# A helical minibinder against a bacterial HD domain-containing protein

## The starting design

The target is a bacterial HD domain-containing protein, and the sequence used may be only one domain of it.

Target sequence: MSGLMKGVLYMDINTQVSESTCNLALLIKAKRIAYKAHEGQTDMSGMPYIEHPLVVSYRCGSIDSKIVGMLHDVIEDTDVSYDDLRAEGFPEHIIEAVRCVTKEDGWDEESYFTRIKANPIAREVKINDLMHNLDEYRVVTPTRHLIEKRVKYRRELAFLQGYSDTL

Starting design: GASSSSSAEAERMVRMLMAIIKRLKRLGHVDDREYDELKELIEKARNMKDPEERLEVLKKMRRDLVQ

Backbone model:
């Protein structure tokens, strides 16, 4: 009784302010890292690439998923390493979620999406990643490859959202 | 005395924190919701009753946001 009541009732102003500020500071740090890491990169429309992780992060519903959303392409697309993220002070559960959404050498599609679905932070980030990619493709004149990519992304999205048991 | 100096230091820290979050917003490092949340956190810290604890929390906020 007292332990549970203590857990619920012990959030004083000092703790609330300190924890919330720390979480927002980690998100701000993630944004600074992503801005620097993606500097000079563009999407297929010629826009600054940083706009993609900003949208993904904005659409995520928790501070943890917003942080991972900002960082979700930095390992894959830049020189940033997991050890760099660790040195910046990101906790291991954030680094693990980034690893889940990162395609590594020899990756295989089914294992990749299965591990993402099993990690709540990675799952939310990848859902928003796919949704934003689908939004971008609507404004480009579709080629056969683009139409096929949209079908693939919708199938992947259905799997992550639980509307399908298979890719 | 010390109490007056501590209160003046706290108000100086609040002004510094407000300038920091405004700059973060201009740079695109915080969106409108994050900015409003940081403003609320600064105001909560500003209104703490214990002057030493208040100043300690404000200083920690600055360290977290600038590093």
């Amino acid at each position: 009784m007292s332990g549970l009541m203590k857990g619920v009732l012990y959030m004083d102003i000092n703790t609330q302010v300190s924890e919330s500020t720390c979480n927002l500071a980690l998100l701000i740090k993630a944004k600074r890292i992503a801005y620097k890491a993606h500097e000079g990169q563009t999407d297929m429309s010629g826009m600054p690439y940083i706009e993609h992780p900003l949208v993904v992060s904005y659409r995520c519903g928790s501070i943890d998923s917003k942080i991972v959303g900002m960082l979700h392409d930095v390992i894959e697309d830049t020189d940033v390493s997991y050890d760099d993220l660790r040195a910046e002070g990101f906790p291991e559960h954030i680094i693990e979620a980034v690893r889940c959404v990162t395609k590594e050498d020899g990756w295989d599609e089914e294992s990749y999406f299965t591990r993402i679905k099993a990690n709540p932070i990675a799952r939310e980030v990848k859902i928003n990643d796919l949704m934003h990619n689908l939004d971008e493709y609507r404004v480009v004149t579709p080629t056969r490859h683009l139409i096929e990519k949209r079908v693939k992304y919708r199938r992947e999205l259905a799997f992550l959202q639980g509307y399908s048991d298979t890719l | 005395g010390a109490s007056s100096s501590s209160s003046a230091e706290a108000e100086r820290m609040v002004r510094m924190l407000m300038a920091i979050i405004k700059r973060l917003k201009r740079l695109g490092h915080v969106d409108d919701r994050e900015y409003d949340e940081l403003k609320e956190l600064i105001e909560k810290a500003r209104n703490m009753k214990d002057p030493e604890e208040r100043l300690e929390v404000l200083k920690k906020m600055r360290r977290d946001l600038v590093q």

All structures and binding outcomes here are computed predictions, and none has been measured experimentally.

The 67-residue binder lays its second and third helices along a target helix. At one end, binder Leu41, Lys44, Met48, Glu53, Val57 and Met61 gather around target Asn14, Val17, Ser20 and Thr21. In the middle, binder Glu37 and Leu38 meet target Leu24, and binder Leu65 meets Thr21 and Ala25. At the other end, binder Leu24 and Val30 rest on target Ile28, while binder His29 and Glu34 reach target Lys31. Each design below is made from the running best and compared with it. Swapped residues always belong to the binder.

## Around target Lys31 and Cys22

The first design changes glutamate 34 to serine. This helix 2 glutamate packs against target Leu24 and Leu27 and forms a salt bridge with target Lys31. With the swap in place, the target is predicted to be engaged far worse than by the starting design. No reliable pose emerges, plausibly because serine is too short for the packing and has no charge to pair with the lysine.

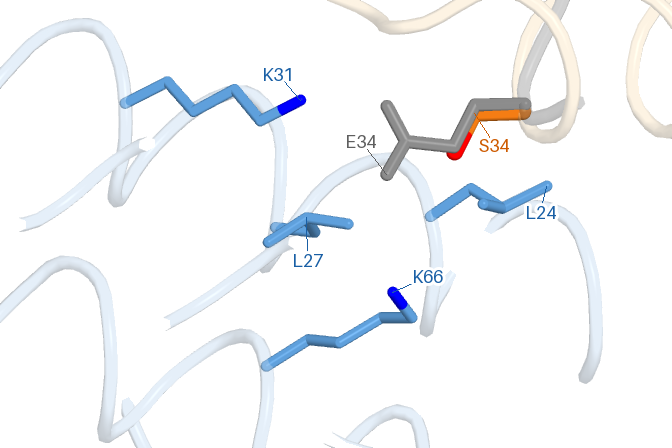
Glutamate 34 to serine, laid onto the earlier pose near target Leu24, Leu27 and Lys31, with the old side chain gray, the new one orange and target residues blue. In every panel, a dashed line is a polar contact in that particular model; only those that persist from model to model count as bonds in the text.

The next design combines leucine 24 to asparagine with aspartate 64 to alanine. The leucine, in helix 1, rests on target Ile28, and the aspartate, in helix 3, grazes target Ser18, Thr21, Cys22 and Ala25. The change is predicted to help binding, and this becomes the running best. Asn24 only brushes Ile28, whereas Ala64 packs against Cys22, and binder His29 now packs against target Lys31. A methyl group may suit the uncharged patch around Cys22 better than a carboxylate, but neither swap is tested alone.

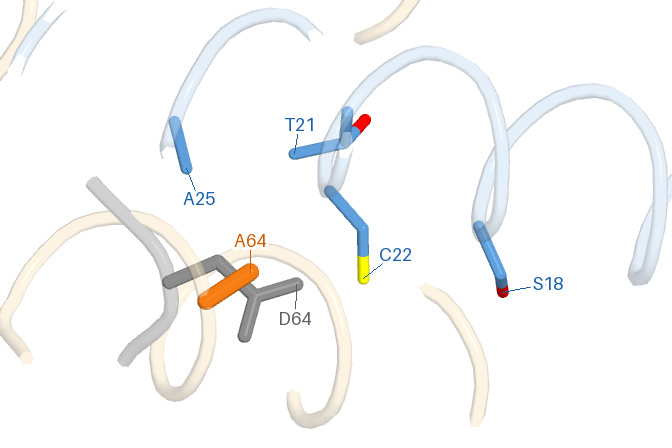
Aspartate 64 to alanine, with target Ser18, Thr21, Cys22 and Ala25.

Aspartate 31 to tyrosine alters a loop residue in faint contact with target Lys31 and Tyr58. Predicted binding goes down sharply. The tyrosine packs against target Lys31, Ser57 and Tyr58 and hydrogen-bonds to Ser57 and the Leu54 backbone, and binder Asn24 settles onto target Ile28. However, binder Glu34 loses its salt bridge to Lys31, which may outweigh all these additions.

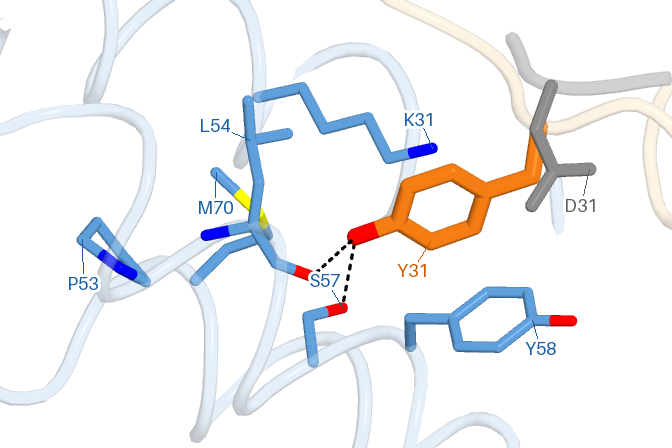
Aspartate 31 to tyrosine, with target Lys31, Leu54, Ser57 and Tyr58.

## Helices 2 and 3 along the target helix

Alanine 45 to arginine replaces a helix 2 residue that just reaches target Val17. The variant is predicted to bind the target far worse. It cannot be placed with confidence, perhaps because a long, charged side chain finds no room beside the valine.

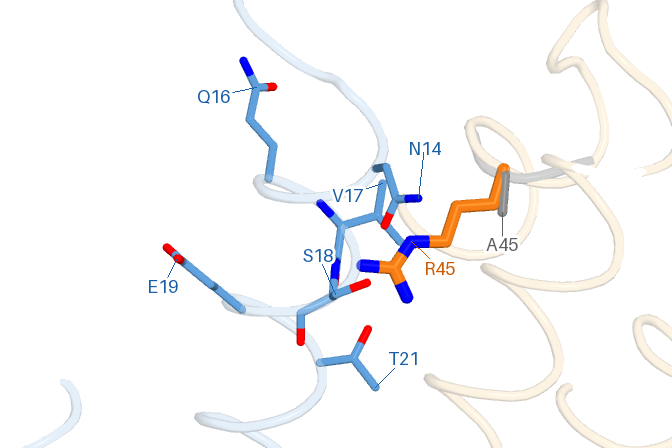
Alanine 45 to arginine, laid onto the earlier pose near target Asn14, Val17, Ser18 and Thr21.

Glutamate 37 to glutamine concerns a helix 2 residue that, in the running best, only skims target Leu24. The prediction flags a possible affinity gain, and the swap is carried forward. Glutamine touches the leucine just as lightly, so the contacts do not explain the result, although a neutral amide may be easier to hold beside a nonpolar surface.

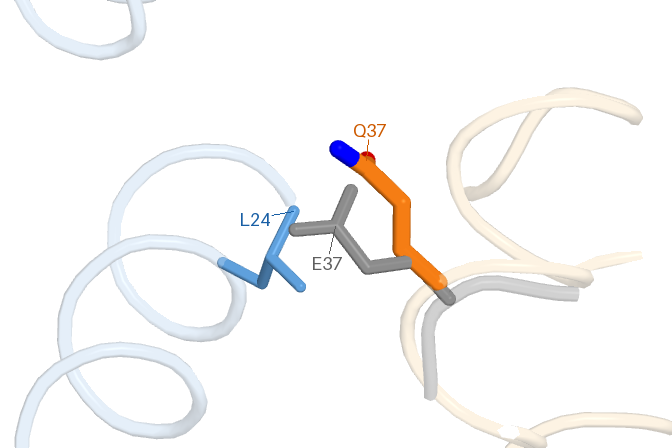
Glutamate 37 to glutamine, with target Leu24.

Further along helix 2, the swap is lysine 44 to methionine, where the lysine lies against target Val17. Should it be made, recognition of the target is expected to improve, and the design becomes the running best. Methionine keeps the same contact, probably benefiting from a similar reach without a charged tip next to the hydrophobic valine.

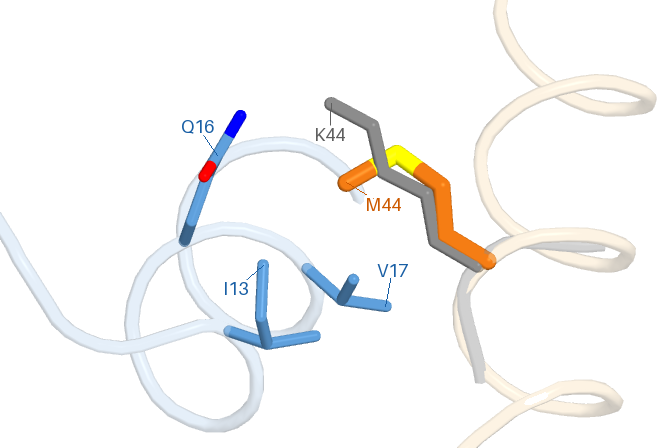
Lysine 44 to methionine, with target Ile13, Gln16 and Val17.

Glutamate 53 to aspartate shortens a helix 3 residue that now sits near the like charge of target Asp12. With aspartate in place, modelled engagement is about as good as for the running best, which is retained. Asp53 makes no lasting target contact, suggesting that the nearby like charge costs little.

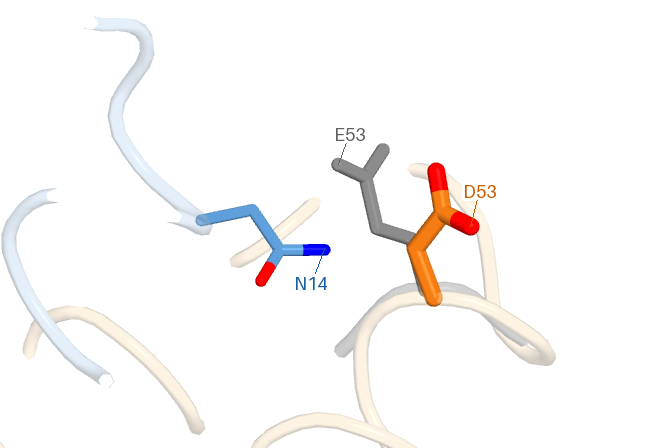
Glutamate 53 to aspartate, with target Asn14.

## The two ends of the interface

Glutamate 34 to valine returns to the residue that spans target Leu24, Leu27 and Lys31. The change is predicted to hurt binding severely. Valine keeps only the Leu24 contact. Binder Asp31 takes up a salt bridge with Lys31, and binder Gln67 gains a backbone hydrogen bond with target Lys29, but these apparently cannot replace the glutamate's reach and charge.

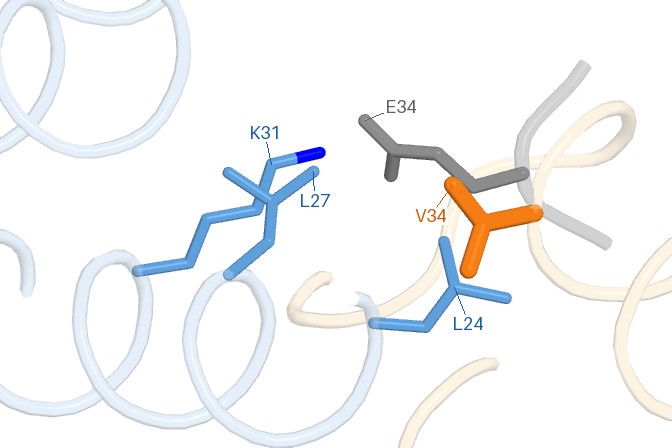
Glutamate 34 to valine, with target Leu24, Leu27 and Lys31.

Another design pairs two loop swaps, histidine 29 to glutamine and methionine 48 to tyrosine. The histidine lies against target Lys31, Arg32 and Tyr35, and the methionine against target Ile13. Computed binding falls steeply. Gln29 packs against Arg32 and hydrogen-bonds to it but lets go of Lys31 and Tyr35, while Tyr48 covers Ile13 and Asn14. Losing the flat histidine ring is a possible cause, though the bulkier tyrosine could also be responsible.

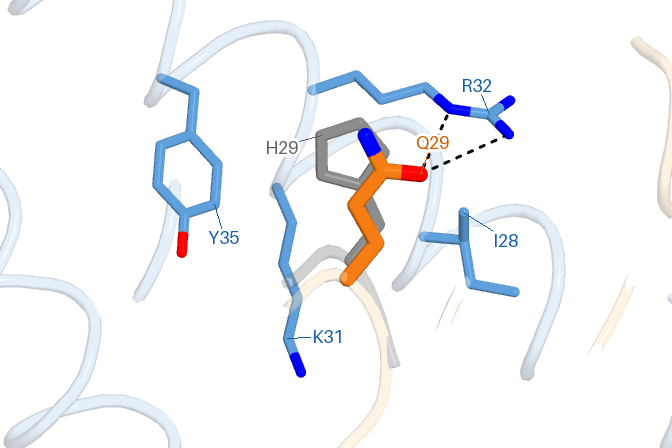
Histidine 29 to glutamine, with target Ile28, Lys31, Arg32 and Tyr35.

Glutamate 34 to valine is then combined with methionine 44 to lysine, altering both the partner of target Lys31 and a contact with target Val17. This variant is expected to bind the target much worse. Val34 again holds only Leu24, binder Asp31 pairs with Lys31, and Lys44 still rests on Val17. The valine alone already gives a large predicted loss, so the lysine's share is unclear.

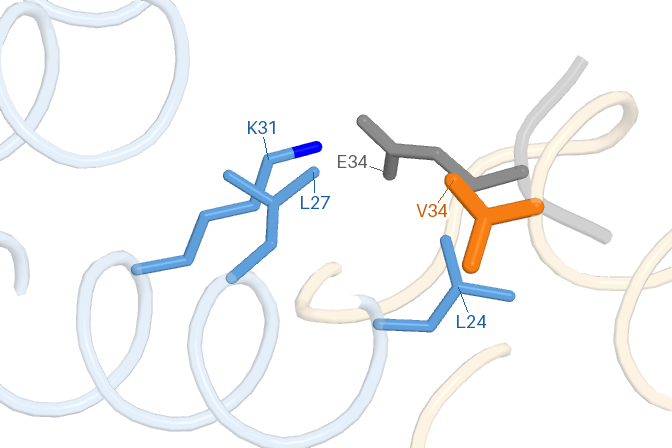
Glutamate 34 to valine in the double swap, with target Leu24, Leu27 and Lys31.

## Around target Val17

Lysine 60 to serine trims a helix 3 residue that grazes target Asn14 and Ser18. The prediction flags a possible large affinity loss. No dependable pose is found, and such light contacts do not explain why. Lysine may support the binder's own helix, which serine tends to favor less.

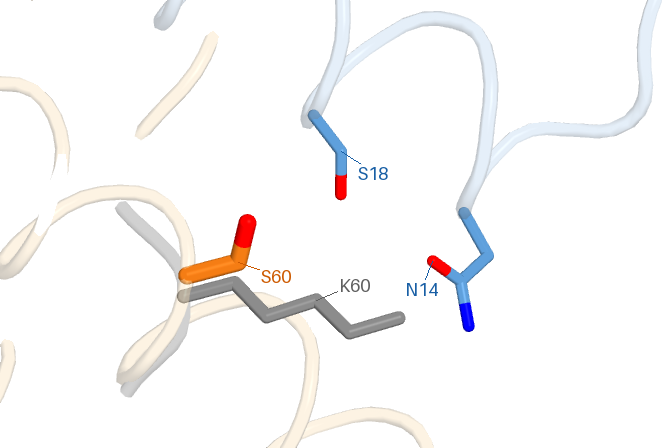
Lysine 60 to serine, laid onto the earlier pose near target Asn14 and Ser18.

Leucine 27 to isoleucine comes together with leucine 41 to serine. Leu27, in helix 1, brushes target Tyr35, and Leu41, in helix 2, packs against target Val17 and Ser20. Should both be made, recognition is predicted to deteriorate greatly. Ile27 keeps the faint contact, but Ser41 only skims Val17, Ser20 and Thr21. Lost hydrophobic packing at position 41 is a likely contributor, although the swaps are not separated.

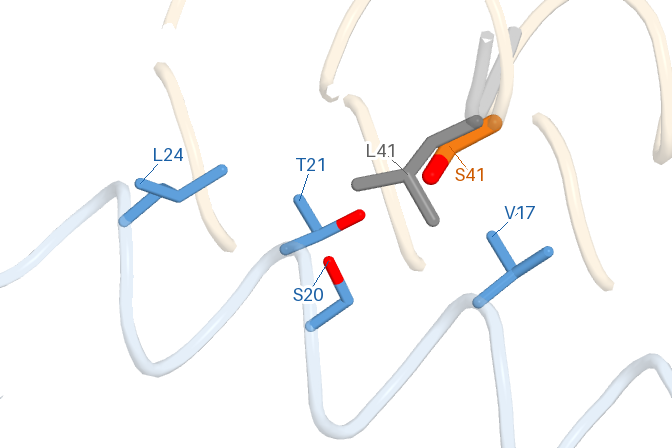
Leucine 41 to serine, with target Val17, Ser20, Thr21 and Leu24.

Methionine 44 to glutamine revisits the side chain resting on target Val17. With glutamine in place, the target is predicted to be engaged worse than by the running best. The new residue makes only glancing contact with target Ile13 and Val17. Since methionine fares better than both lysine and glutamine, this spot appears to prefer a nonpolar side chain.

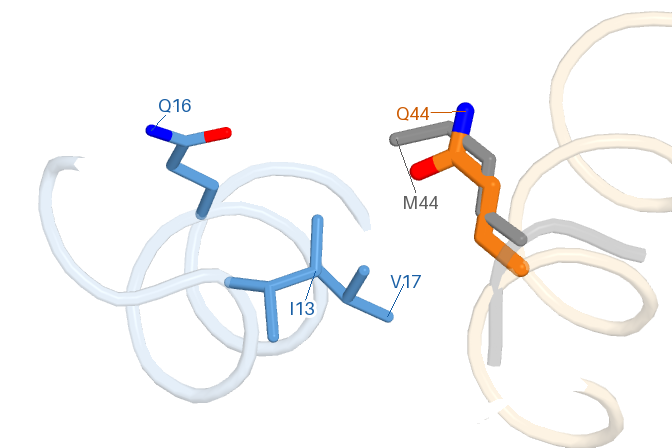
Methionine 44 to glutamine, with target Ile13, Gln16 and Val17.

Leucine 41 to tryptophan enlarges the residue that packs against target Val17 and Ser20. The change is computed to hurt binding badly. Tryptophan extends the contact to target Thr21 and Leu24, but binder Glu34 comes off target Leu27. The large ring may wedge the helices out of their fit, which, with the serine design, suggests a need for a medium-sized hydrophobic residue.

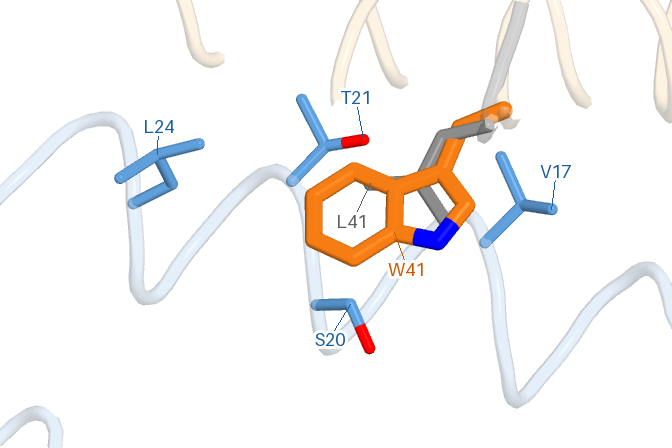
Leucine 41 to tryptophan, with target Val17, Ser20, Thr21 and Leu24.

Valine 57 to threonine alters a helix 3 residue seated on target Asn14 and Val17. Predicted binding stays about where it is, and the swap is not adopted. Threonine keeps both contacts, and binder Glu53 is no longer close to target Asp12. The shared branched shape probably matters more than the added hydroxyl at this partly polar spot.

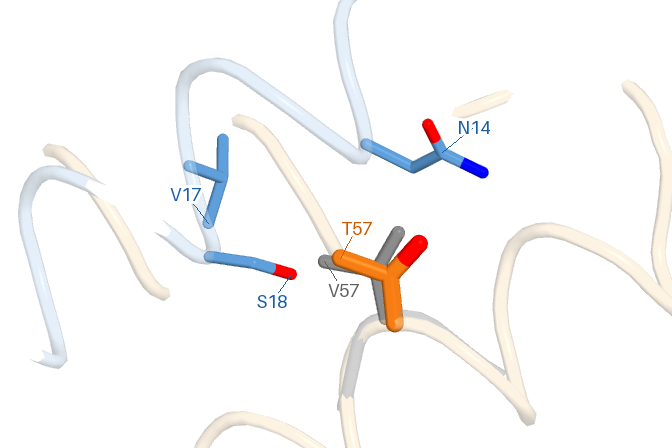
Valine 57 to threonine, with target Asn14, Val17 and Ser18.

## Around target Leu24 and Tyr35

Leucine 38 to asparagine is made alongside alanine 45 to lysine, both in helix 2. The leucine packs against target Leu24, and the alanine grazes target Val17. The variant is predicted to bind the target far worse. It yields no trustworthy pose, and either swap could be the cause: asparagine makes a hydrophobic contact polar, and lysine resembles the arginine that fares poorly at position 45.

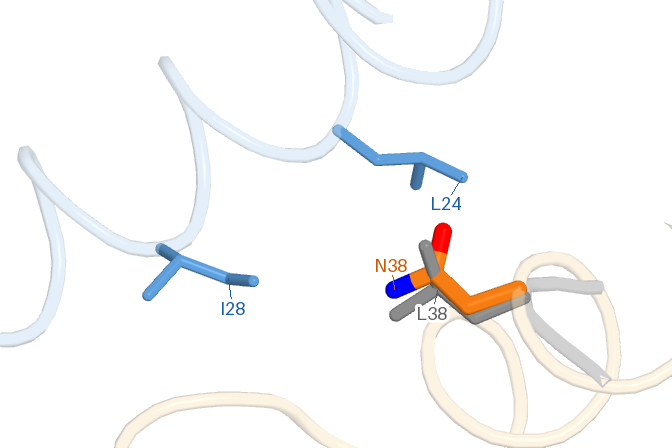
Leucine 38 to asparagine, laid onto the earlier pose near target Leu24 and Ile28.

Leucine 27 to isoleucine is next paired with leucine 38 to phenylalanine, changing a light contact with target Tyr35 and a firm one with target Leu24. The prediction flags a possible steep drop in affinity. Phe38 still packs against Leu24, but Ile27 has no steady target contact, binder His29 leaves target Lys31, and binder Leu65 leaves target Thr21. The ring may disturb the fit, yet isoleucine appears in two poorly faring designs and cannot be cleared.

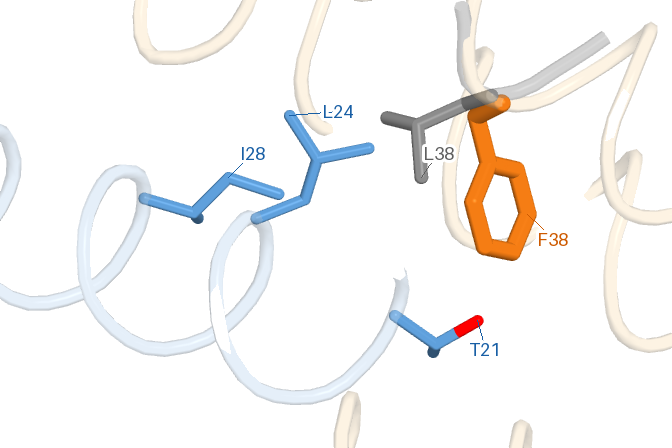
Leucine 38 to phenylalanine, with target Thr21, Leu24 and Ile28.

Leucine 27 to lysine changes the residue near target Tyr35 on its own. Should it be made, recognition is expected to continue essentially unaltered, so the running best stands. Lysine brushes Tyr35 as leucine does, suggesting a peripheral position that tolerates a flexible, charged side chain.

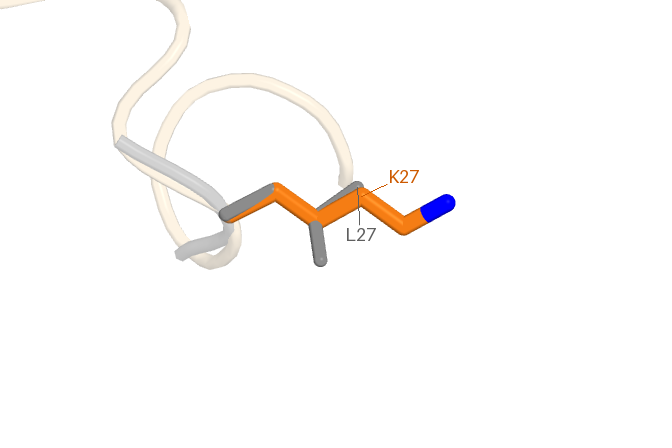
Leucine 27 to lysine, with no target residue close enough to be drawn.

Glutamate 34 to methionine replaces the residue that packs against target Leu24 and Leu27 and pairs with target Lys31. With methionine in place, modelled engagement is far worse than for the running best. Methionine keeps both leucine contacts and adds target Ile28, while binder Asp31 again pairs with Lys31. Because packing survives here, the feature that serine, valine and methionine all lack is most likely a negative charge at this exact position.

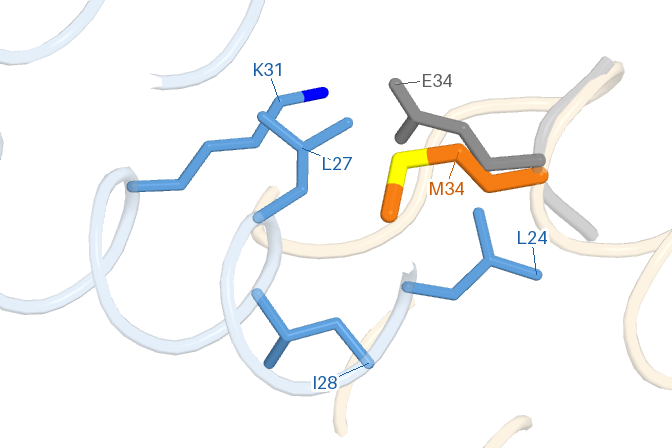
Glutamate 34 to methionine, with target Leu24, Leu27, Ile28 and Lys31.

## The whole interface

The best design overall carries leucine 24 to asparagine, glutamate 37 to glutamine, lysine 44 to methionine and aspartate 64 to alanine. It is predicted to bind far better than the starting design, with a confidently modelled interface.

Final design: GASSSSSAEAERMVRMLMAIIKRNKRLGHVDDREYDQLKELIEMARNMKDPEERLEVLKKMRRALVQ

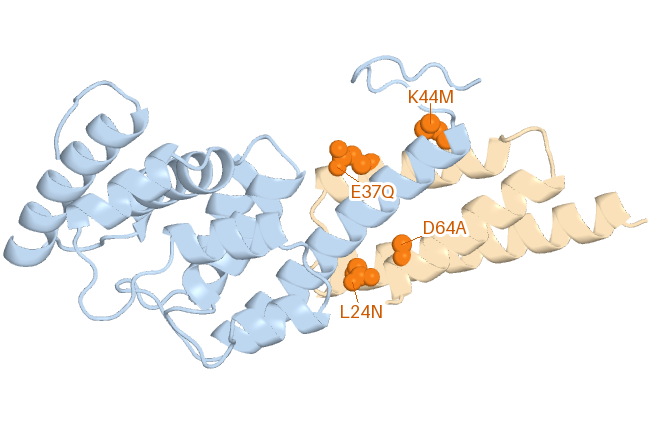
The final complex, with the target pale blue, the binder pale orange and the side chains that differ from the start as orange spheres.

The predictions favor a mostly nonpolar binder face along the target helix, anchored by a glutamate at binder position 34 that crosses target Leu24 and Leu27 to pair with Lys31. Target Val17 is best served by medium-sized side chains: leucine at binder position 41, methionine at 44, and valine or threonine at 57. A small residue is favored at 45 and a neutral glutamine at 37. Binder Lys60 is worth keeping despite its light contact.

On less direct evidence from paired swaps, the predictions also favor binder Leu38 against target Leu24, His29 against Lys31, Arg32 and Tyr35, Met48 against Ile13, and Ala64 against Cys22. Binder Val30, Met61 and Leu65 complete the nonpolar face but are untested. Position 53 accepts aspartate and position 27 accepts lysine.

The predictions disfavor removing the charge at binder position 34, placing polar or charged groups at 44, and putting long basic residues at 45. They also disfavor bulky aromatics at 31 and 41, which add contacts of their own but weaken the hold of Glu34 on the target.